Mutating a minibinder against a Ruminococcus DUF6630 protein

The target is a DUF6630 domain-containing protein from Ruminococcus.

Target sequence: MGIFSKLFGTKDSTPAMKDYSFITDIAALITDNDSEVVSKLRECANDPWAYAEKNASRYLQRGVVVSDREANDIDDICWIGMIDELEENGYLFPCDYSEEVENIIWGLSQLKNYSLIESYTDDFEADDDDDAEECVHKLNSTLKDACICMIDIDSDSYELIIASLDVYKKISAIAKNNGYSIITL

Starting binder sequence: LTRRAVERFGIARDQHARSPEHRANRMESYFAFFAARLRKRLEKAGGDGEEARRLRRFAAELEDRIEAARASGDRLGAFERVYAFVEDFL

Predicted complex (target, then binder):
């Protein structure tokens, strides 16, 4: 039983899964502890496969394959699950890279945090030739104490949120510490 | 508001398999937001040229159609007609 006892008897924990509770921390900061969002993401972080099964059609629509139950699928389940819960609850606007300025402003206006930037959007005009990134960048340059940032999923879609500058700094740091990215455009 | 923006909004509307109520709410939100911004810009710009008068008539008609659609027993159908009205103007 010598070497087998070391393999089975001396480990003080199961093989570690990455701790995904940070998605609830990020969402709590963005949403000011919206219980609908935080409770759903706590479920996701605690049992990503059960969450993915409950929400399979959303992942399928994104082209995310979760049926193989590979360990790296958990990364996609949790990060995208946070994006999906934020969107469903009015905190995130998914913005195509080619979206028109008027629709970007309208999409942001639907967000619960829009009041942080509302007064800056009244007179905002982007150039007709600006793409979505250029438009958001120009708008960001006018803001005070707030920003529009994206939750990065390496796609042609910008997953846009509105946050106070203080919240942005916190969530950007949490994301980076966990191997993800939240940045301003 | 441009034709391209309205067309992209229309494509996104068609891609969602959501309730008639959700679609009507989304269209109400979109056109109410646009109408309010148009009114503010027309007040700020002022002017009495032909284009300004054309835009003021459009803004007033848009607002009237939005209010009628809010009160309609068929909100989705009414807001689909608001969409067509805006599309034809642009």

All structures here, and all judgements of whether a mutation strengthens, weakens or preserves binding, are computed rather than measured.

The K44R mutant, modelled with the target, seemingly binds no differently from the reference, meaning the best design so far, here the starting binder. K44, in the binder's second helix, forms a salt bridge with target D123. Arginine keeps both the positive charge and the bridge, which probably explains the tie, although binder L1 loses contact with target E102. K44 stays.

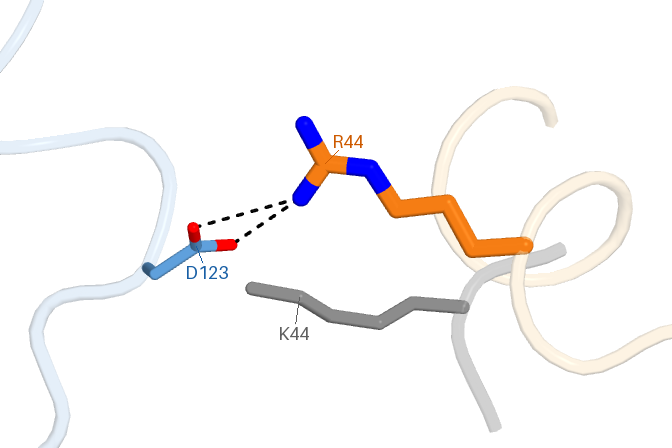
K44R beside target D123, with the old side chain in gray, the new one in orange and the target residue in blue. In every panel, a dashed line is a polar contact in that particular model; the discussion ignores those that don't recur across predictions.

The binder carrying A12Y is predicted to outperform the reference. A12, in the first helix, has no lasting contact with the target, whereas tyrosine reaches target F93, P94 and W106. A large ring suits this aromatic, nonpolar patch, and covering it is the likely benefit. Elsewhere, binder H16 gains a hydrogen bond to target E87 and binder R18 a salt bridge to target E88, while binder T2 and A5 let go of target E102. This mutant becomes the reference.

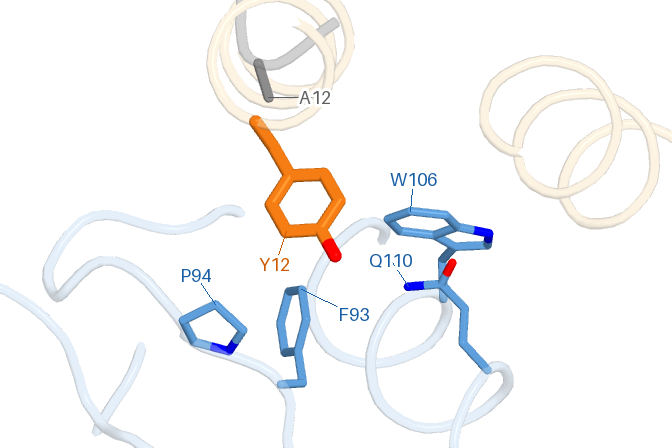
A12Y with target F93, P94, W106 and Q110.

For S29T, the prediction is about the same binding. S29, in the binder's second helix, hydrogen-bonds to target W106. Threonine retains the hydroxyl and that bond, and also touches and hydrogen-bonds to target Q110. The added contacts bring no evident advantage, so serine is kept.

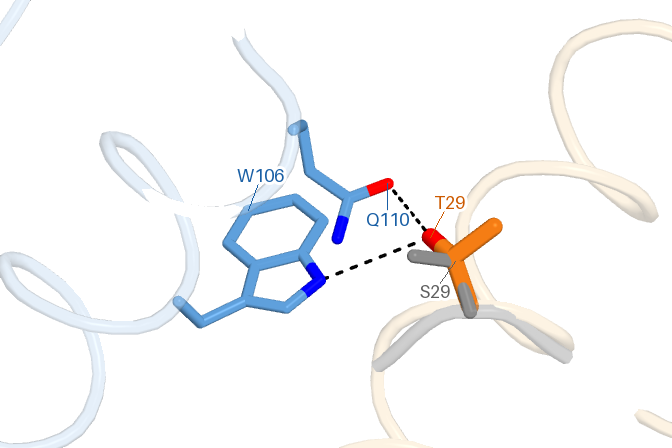
S29T with target W106 and Q110.

If R4V+F9L is engineered into the reference, the target is expected to find it a far looser partner. In the binder's first helix, R4 forms a salt bridge with target E100 and hydrogen-bonds to target S98, while F9 lies against target W106. The mutant cannot be placed reliably on the target. Losing the charge, the aromatic ring or both could be responsible, and neither mutation is kept.

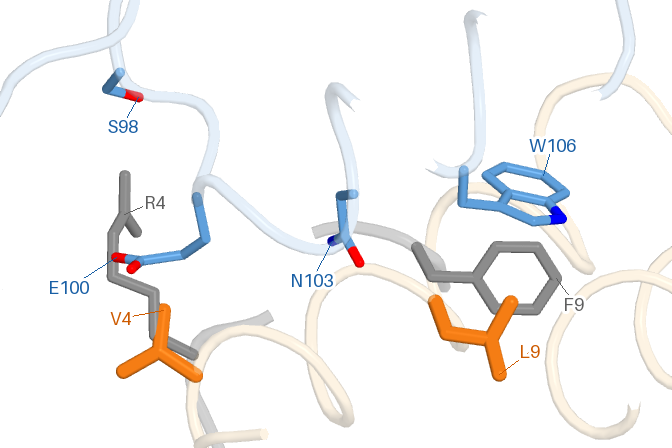
R4V+F9L with target S98, E100, N103 and W106.

Modelled in the complex, R8Y appears to be a weaker binder. R8, in the binder's first helix, forms salt bridges with target D96 and E99. Tyrosine still touches E99 and makes a hydrogen bond to target S98, but it is neutral and the bridges disappear. This acidic stretch seems to prefer a positive partner, and R8 stays.

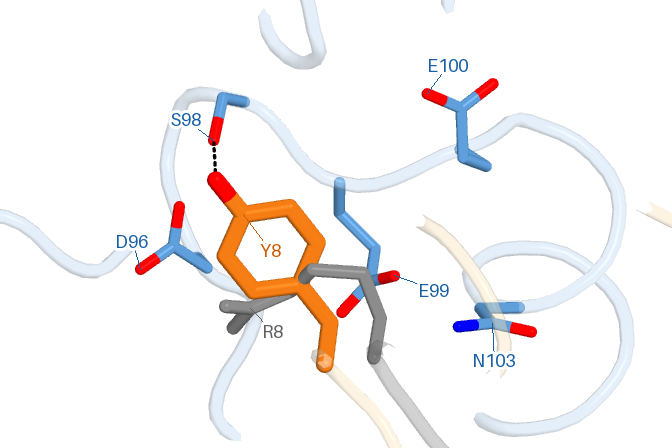
R8Y with target D96, S98, E99, E100 and N103.

The binder carrying F9S+R37S falls far short of the reference in predicted binding. Serine removes the ring that binder F9 rests against target W106, while binder R37 only grazes target I105, T121, D122 and F124. No dependable binding arrangement emerges. F9 is the likelier cause, having the firmer contact to lose, but this pair alone cannot establish that. Both mutations are dropped.

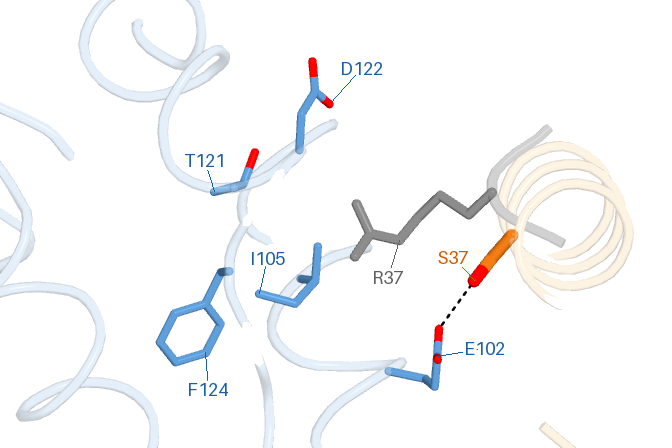
The R37S mutation with target E102, I105, T121, D122 and F124.

With S29F, computed binding is much worse. Phenylalanine cannot make the hydrogen bond from binder S29 to target W106, and its ring only brushes target W106 and Q110. Since threonine is tolerated, the position appears to call for a small side chain with a hydroxyl. The reference is unchanged.

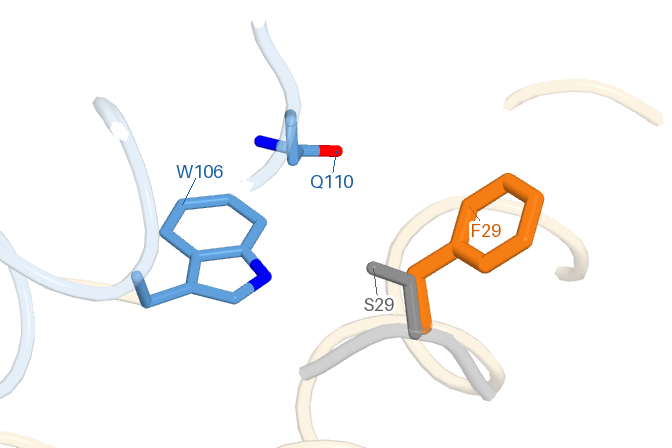
S29F with target W106 and Q110.

If K44E is introduced, affinity is expected to stay about level. In the current reference, binder K44 has only a marginal contact with target D123, and glutamate has no persistent partner. Binder R18 meanwhile picks up a contact with target R58. With both arginine and a charge reversal tolerated, position 44 seems to contribute little, and lysine remains.

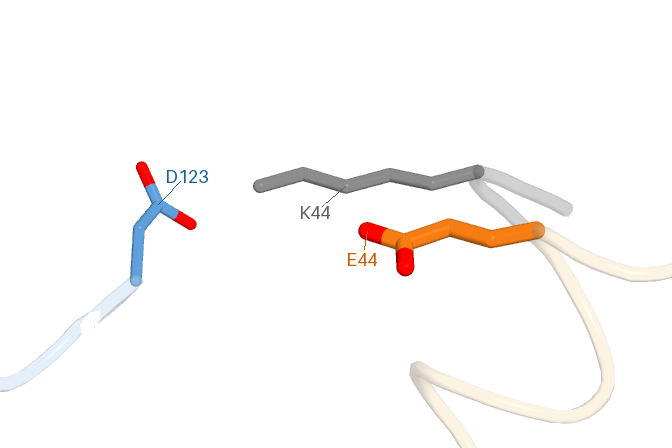
K44E with target D123.

The Y30H mutant, modelled with the target, is seemingly a far weaker binder. Y30, in the binder's second helix, hydrogen-bonds to target N103 and nestles against both N103 and W106. Histidine keeps a hydrogen bond and the W106 contact but loses the packing against N103, and a salt bridge gained between binder K40 and target D122 does not compensate. The smaller, more polar ring probably fills the site less well. Y30 stays.

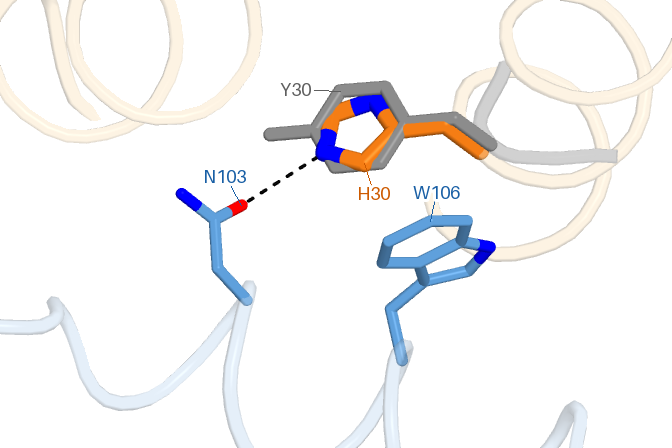
Y30H with target N103 and W106.

Carrying F33S+K40F, the binder is predicted to underperform the reference by a wide margin. In its second helix, F33 sits against target I105, W106 and S109, while K40 hardly reaches target D122. The mutant has no convincing placement on the target. Stripping the ring from that largely nonpolar surface is a plausible cause, though its effect cannot be separated from that of K40F. Neither is carried forward.

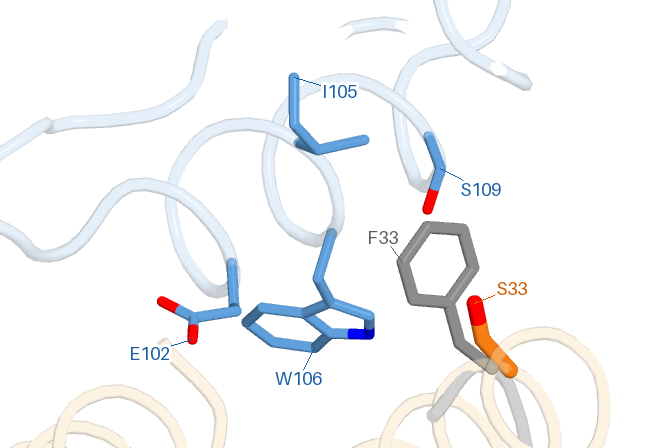
F33S, laid onto the reference's pose, with target E102, I105, W106 and S109.

For Y12V, the prediction is far worse binding. Binder Y12 spans target F93, P94 and W106, and with valine the complex can no longer be modelled with confidence. Valine, like the original alanine, is probably too short to cover the patch. Its branching next to the backbone also suits a helix poorly, which may be an extra cost that alanine avoids. Y12 is retained.

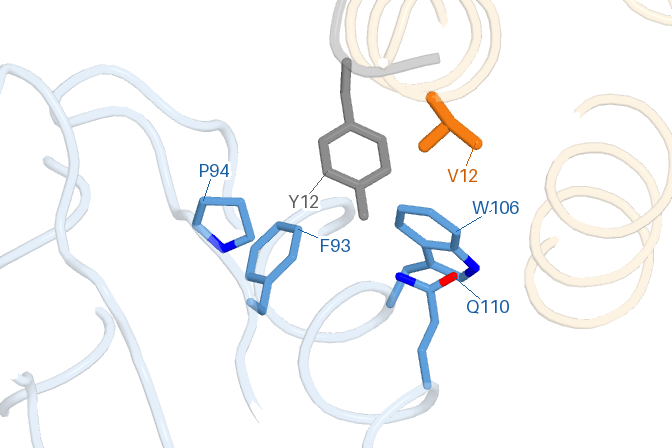
Y12V, laid onto the reference's pose, with target F93, P94, W106 and Q110.

If R37N is built in, the target is expected to bind it about as well as the reference. Binder R37 skims target I105, T121, D122 and F124, and the shorter, neutral asparagine holds no stable contact. The arginine thus seems dispensable here, adding to the suspicion that F9S drives the loss in F9S+R37S. The reference stands.

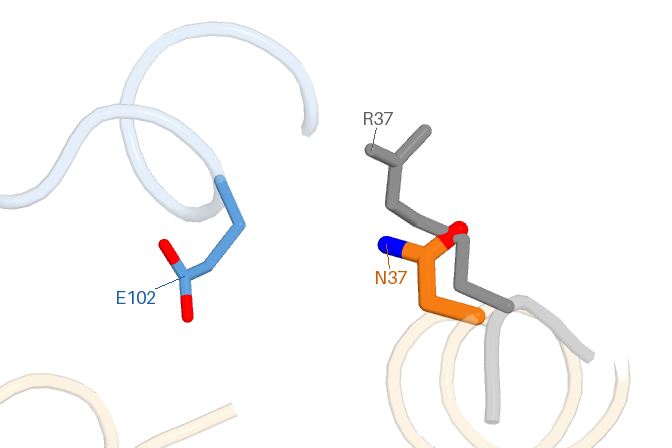
R37N with target E102, the reference binder laid onto the mutant's pose.

Modelled in the complex, V6L+F34Q appears to be a stronger binder. Neither valine nor leucine at binder position 6 steadily touches the target. Nor does F34 in the second helix, but glutamine there hydrogen-bonds to target E102. Binder A5 and R37 also settle against E102, and binder R18 gains a salt bridge with target E87. An amide may suit this acidic neighbourhood better than a phenyl ring, and leucine may stabilize the first helix, but neither effect is isolated. Both mutations enter the reference.

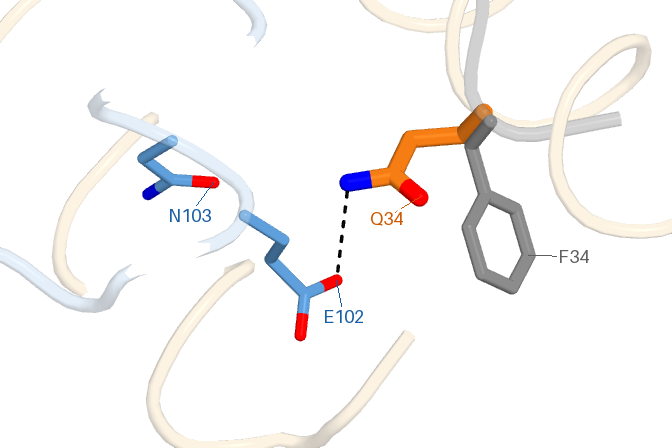
The F34Q mutation with target E102 and N103.

The binder carrying Q34M roughly matches the new reference in predicted binding. Methionine replaces the hydrogen bond to target E102 with simple packing, and the contacts just gained by binder A5, R18 and R37 disappear. The tie suggests that neither these nor the hydrogen bond are essential to the previous gain. A flexible side chain at position 34 may be enough, or L6 may matter. Q34 stays.

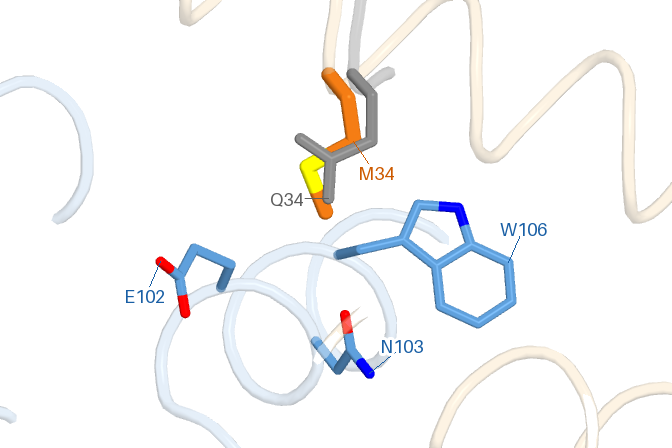
Q34M with target E102, N103 and W106.

With R26L, computed binding is better. R26, in the binder's second helix, makes only glancing contact with target E87, W106 and Q110. Leucine presses against W106, and a compact nonpolar side chain plausibly suits that ring better than a long charged one. Elsewhere, binder R37 and R41 gain hydrogen bonds to the backbone of target F124, and the bond from binder Q34 shifts to the backbone of target E102. Binder Y12 loses target P94, and binder R18 its bridge to target E87. R26L joins the reference.

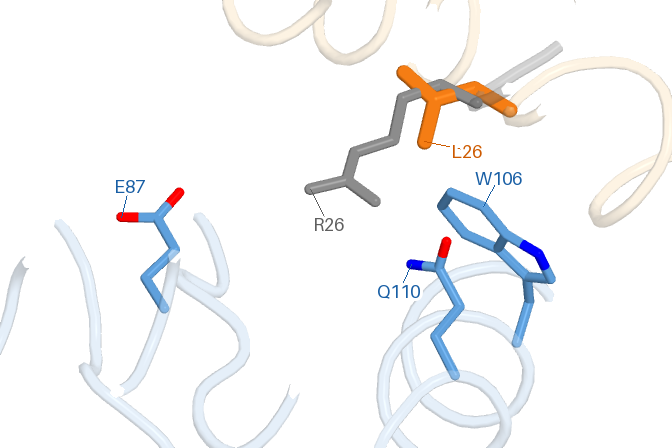
R26L with target E87, W106 and Q110.

If L1I is introduced, the target is expected to find it an essentially unchanged partner. In the loop at the binder's N-terminus, leucine and isoleucine alike scarcely reach target E102. Binder T2 gains a backbone hydrogen bond to E102 without apparent benefit, so L1 is kept.

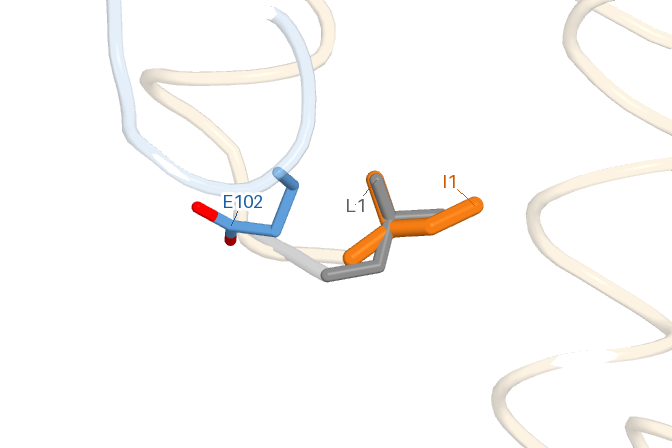
L1I with target E102.

The H16R mutant, modelled with the target, seemingly binds much like the reference. H16, in the binder's first helix, leans on target P94. Arginine keeps that contact and adds a salt bridge to target E87, while binder Y12 regains P94. However, it also brings a positive charge close to target R62, and attraction and repulsion may cancel. H16 remains.

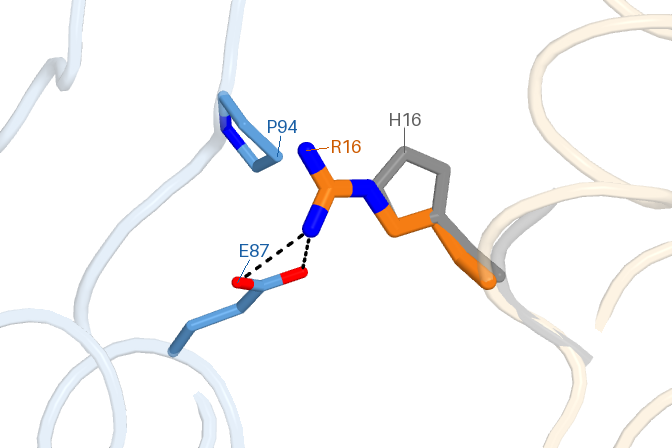
H16R with target E87 and P94.

The binder carrying Y30E is predicted to perform far below the reference. Glutamate removes the ring that binder Y30 sets against target N103 and W106, and no trustworthy model of the complex results. As with histidine, lost packing is a likely cause, perhaps worsened by a negative charge facing an acidic surface. Y30 is kept.

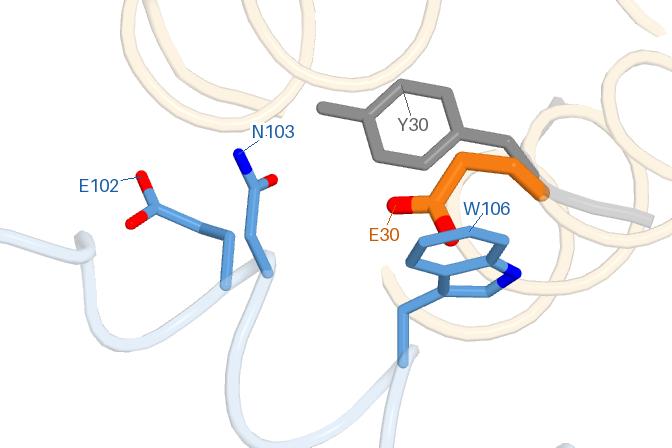
Y30E, laid onto the reference's pose, with target E102, N103 and W106.

The best design overall is V6L+A12Y+R26L+F34Q, which has a confidently modelled interface and is predicted to bind far better than the starting binder.

Final binder sequence: LTRRALERFGIYRDQHARSPEHRANLMESYFAFQAARLRKRLEKAGGDGEEARRLRRFAAELEDRIEAARASGDRLGAFERVYAFVEDFL

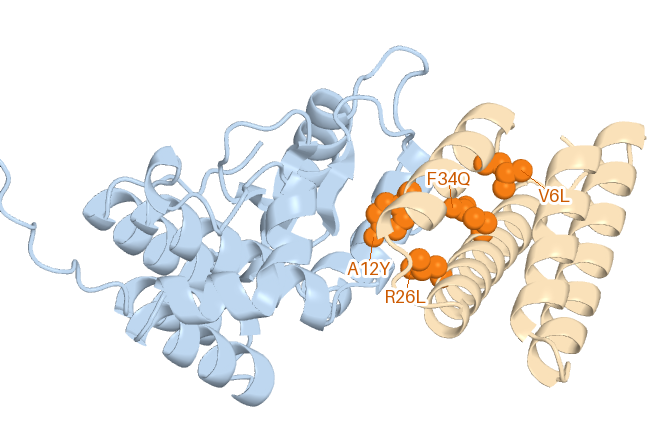
The whole final complex, with the target in pale blue, the binder in pale orange and the side chains changed by V6L+A12Y+R26L+F34Q as orange spheres.

The predictions favor a binder that surrounds target W106 with aromatic and nonpolar side chains: F9 and Y12 from the first helix, and L26, Y30 and F33 from the second. Single mutations support tyrosine at 12, which also reaches target F93, leucine at 26, and tyrosine at 30, which also engages target N103. The case for F9 and F33 rests on their contacts and on paired mutations. Within this cluster, binder position 29 does best with a small hydroxyl side chain, serine or threonine.

Beside the cluster, the predictions favor positive charge facing target D96, E99 and E100, supplied by binder R8 and probably R4. Glutamine or methionine at binder position 34 serves next to target E102, both assessed alongside L6. Binder positions 1, 16, 37 and 44 tolerate the single mutations tried, so an extra salt bridge or hydrogen bond there need not improve predicted affinity. The changes to avoid are shrinking the aromatic side chains around target W106, putting a bulky ring at binder position 29 or an acid at 30, and removing the charge at 8.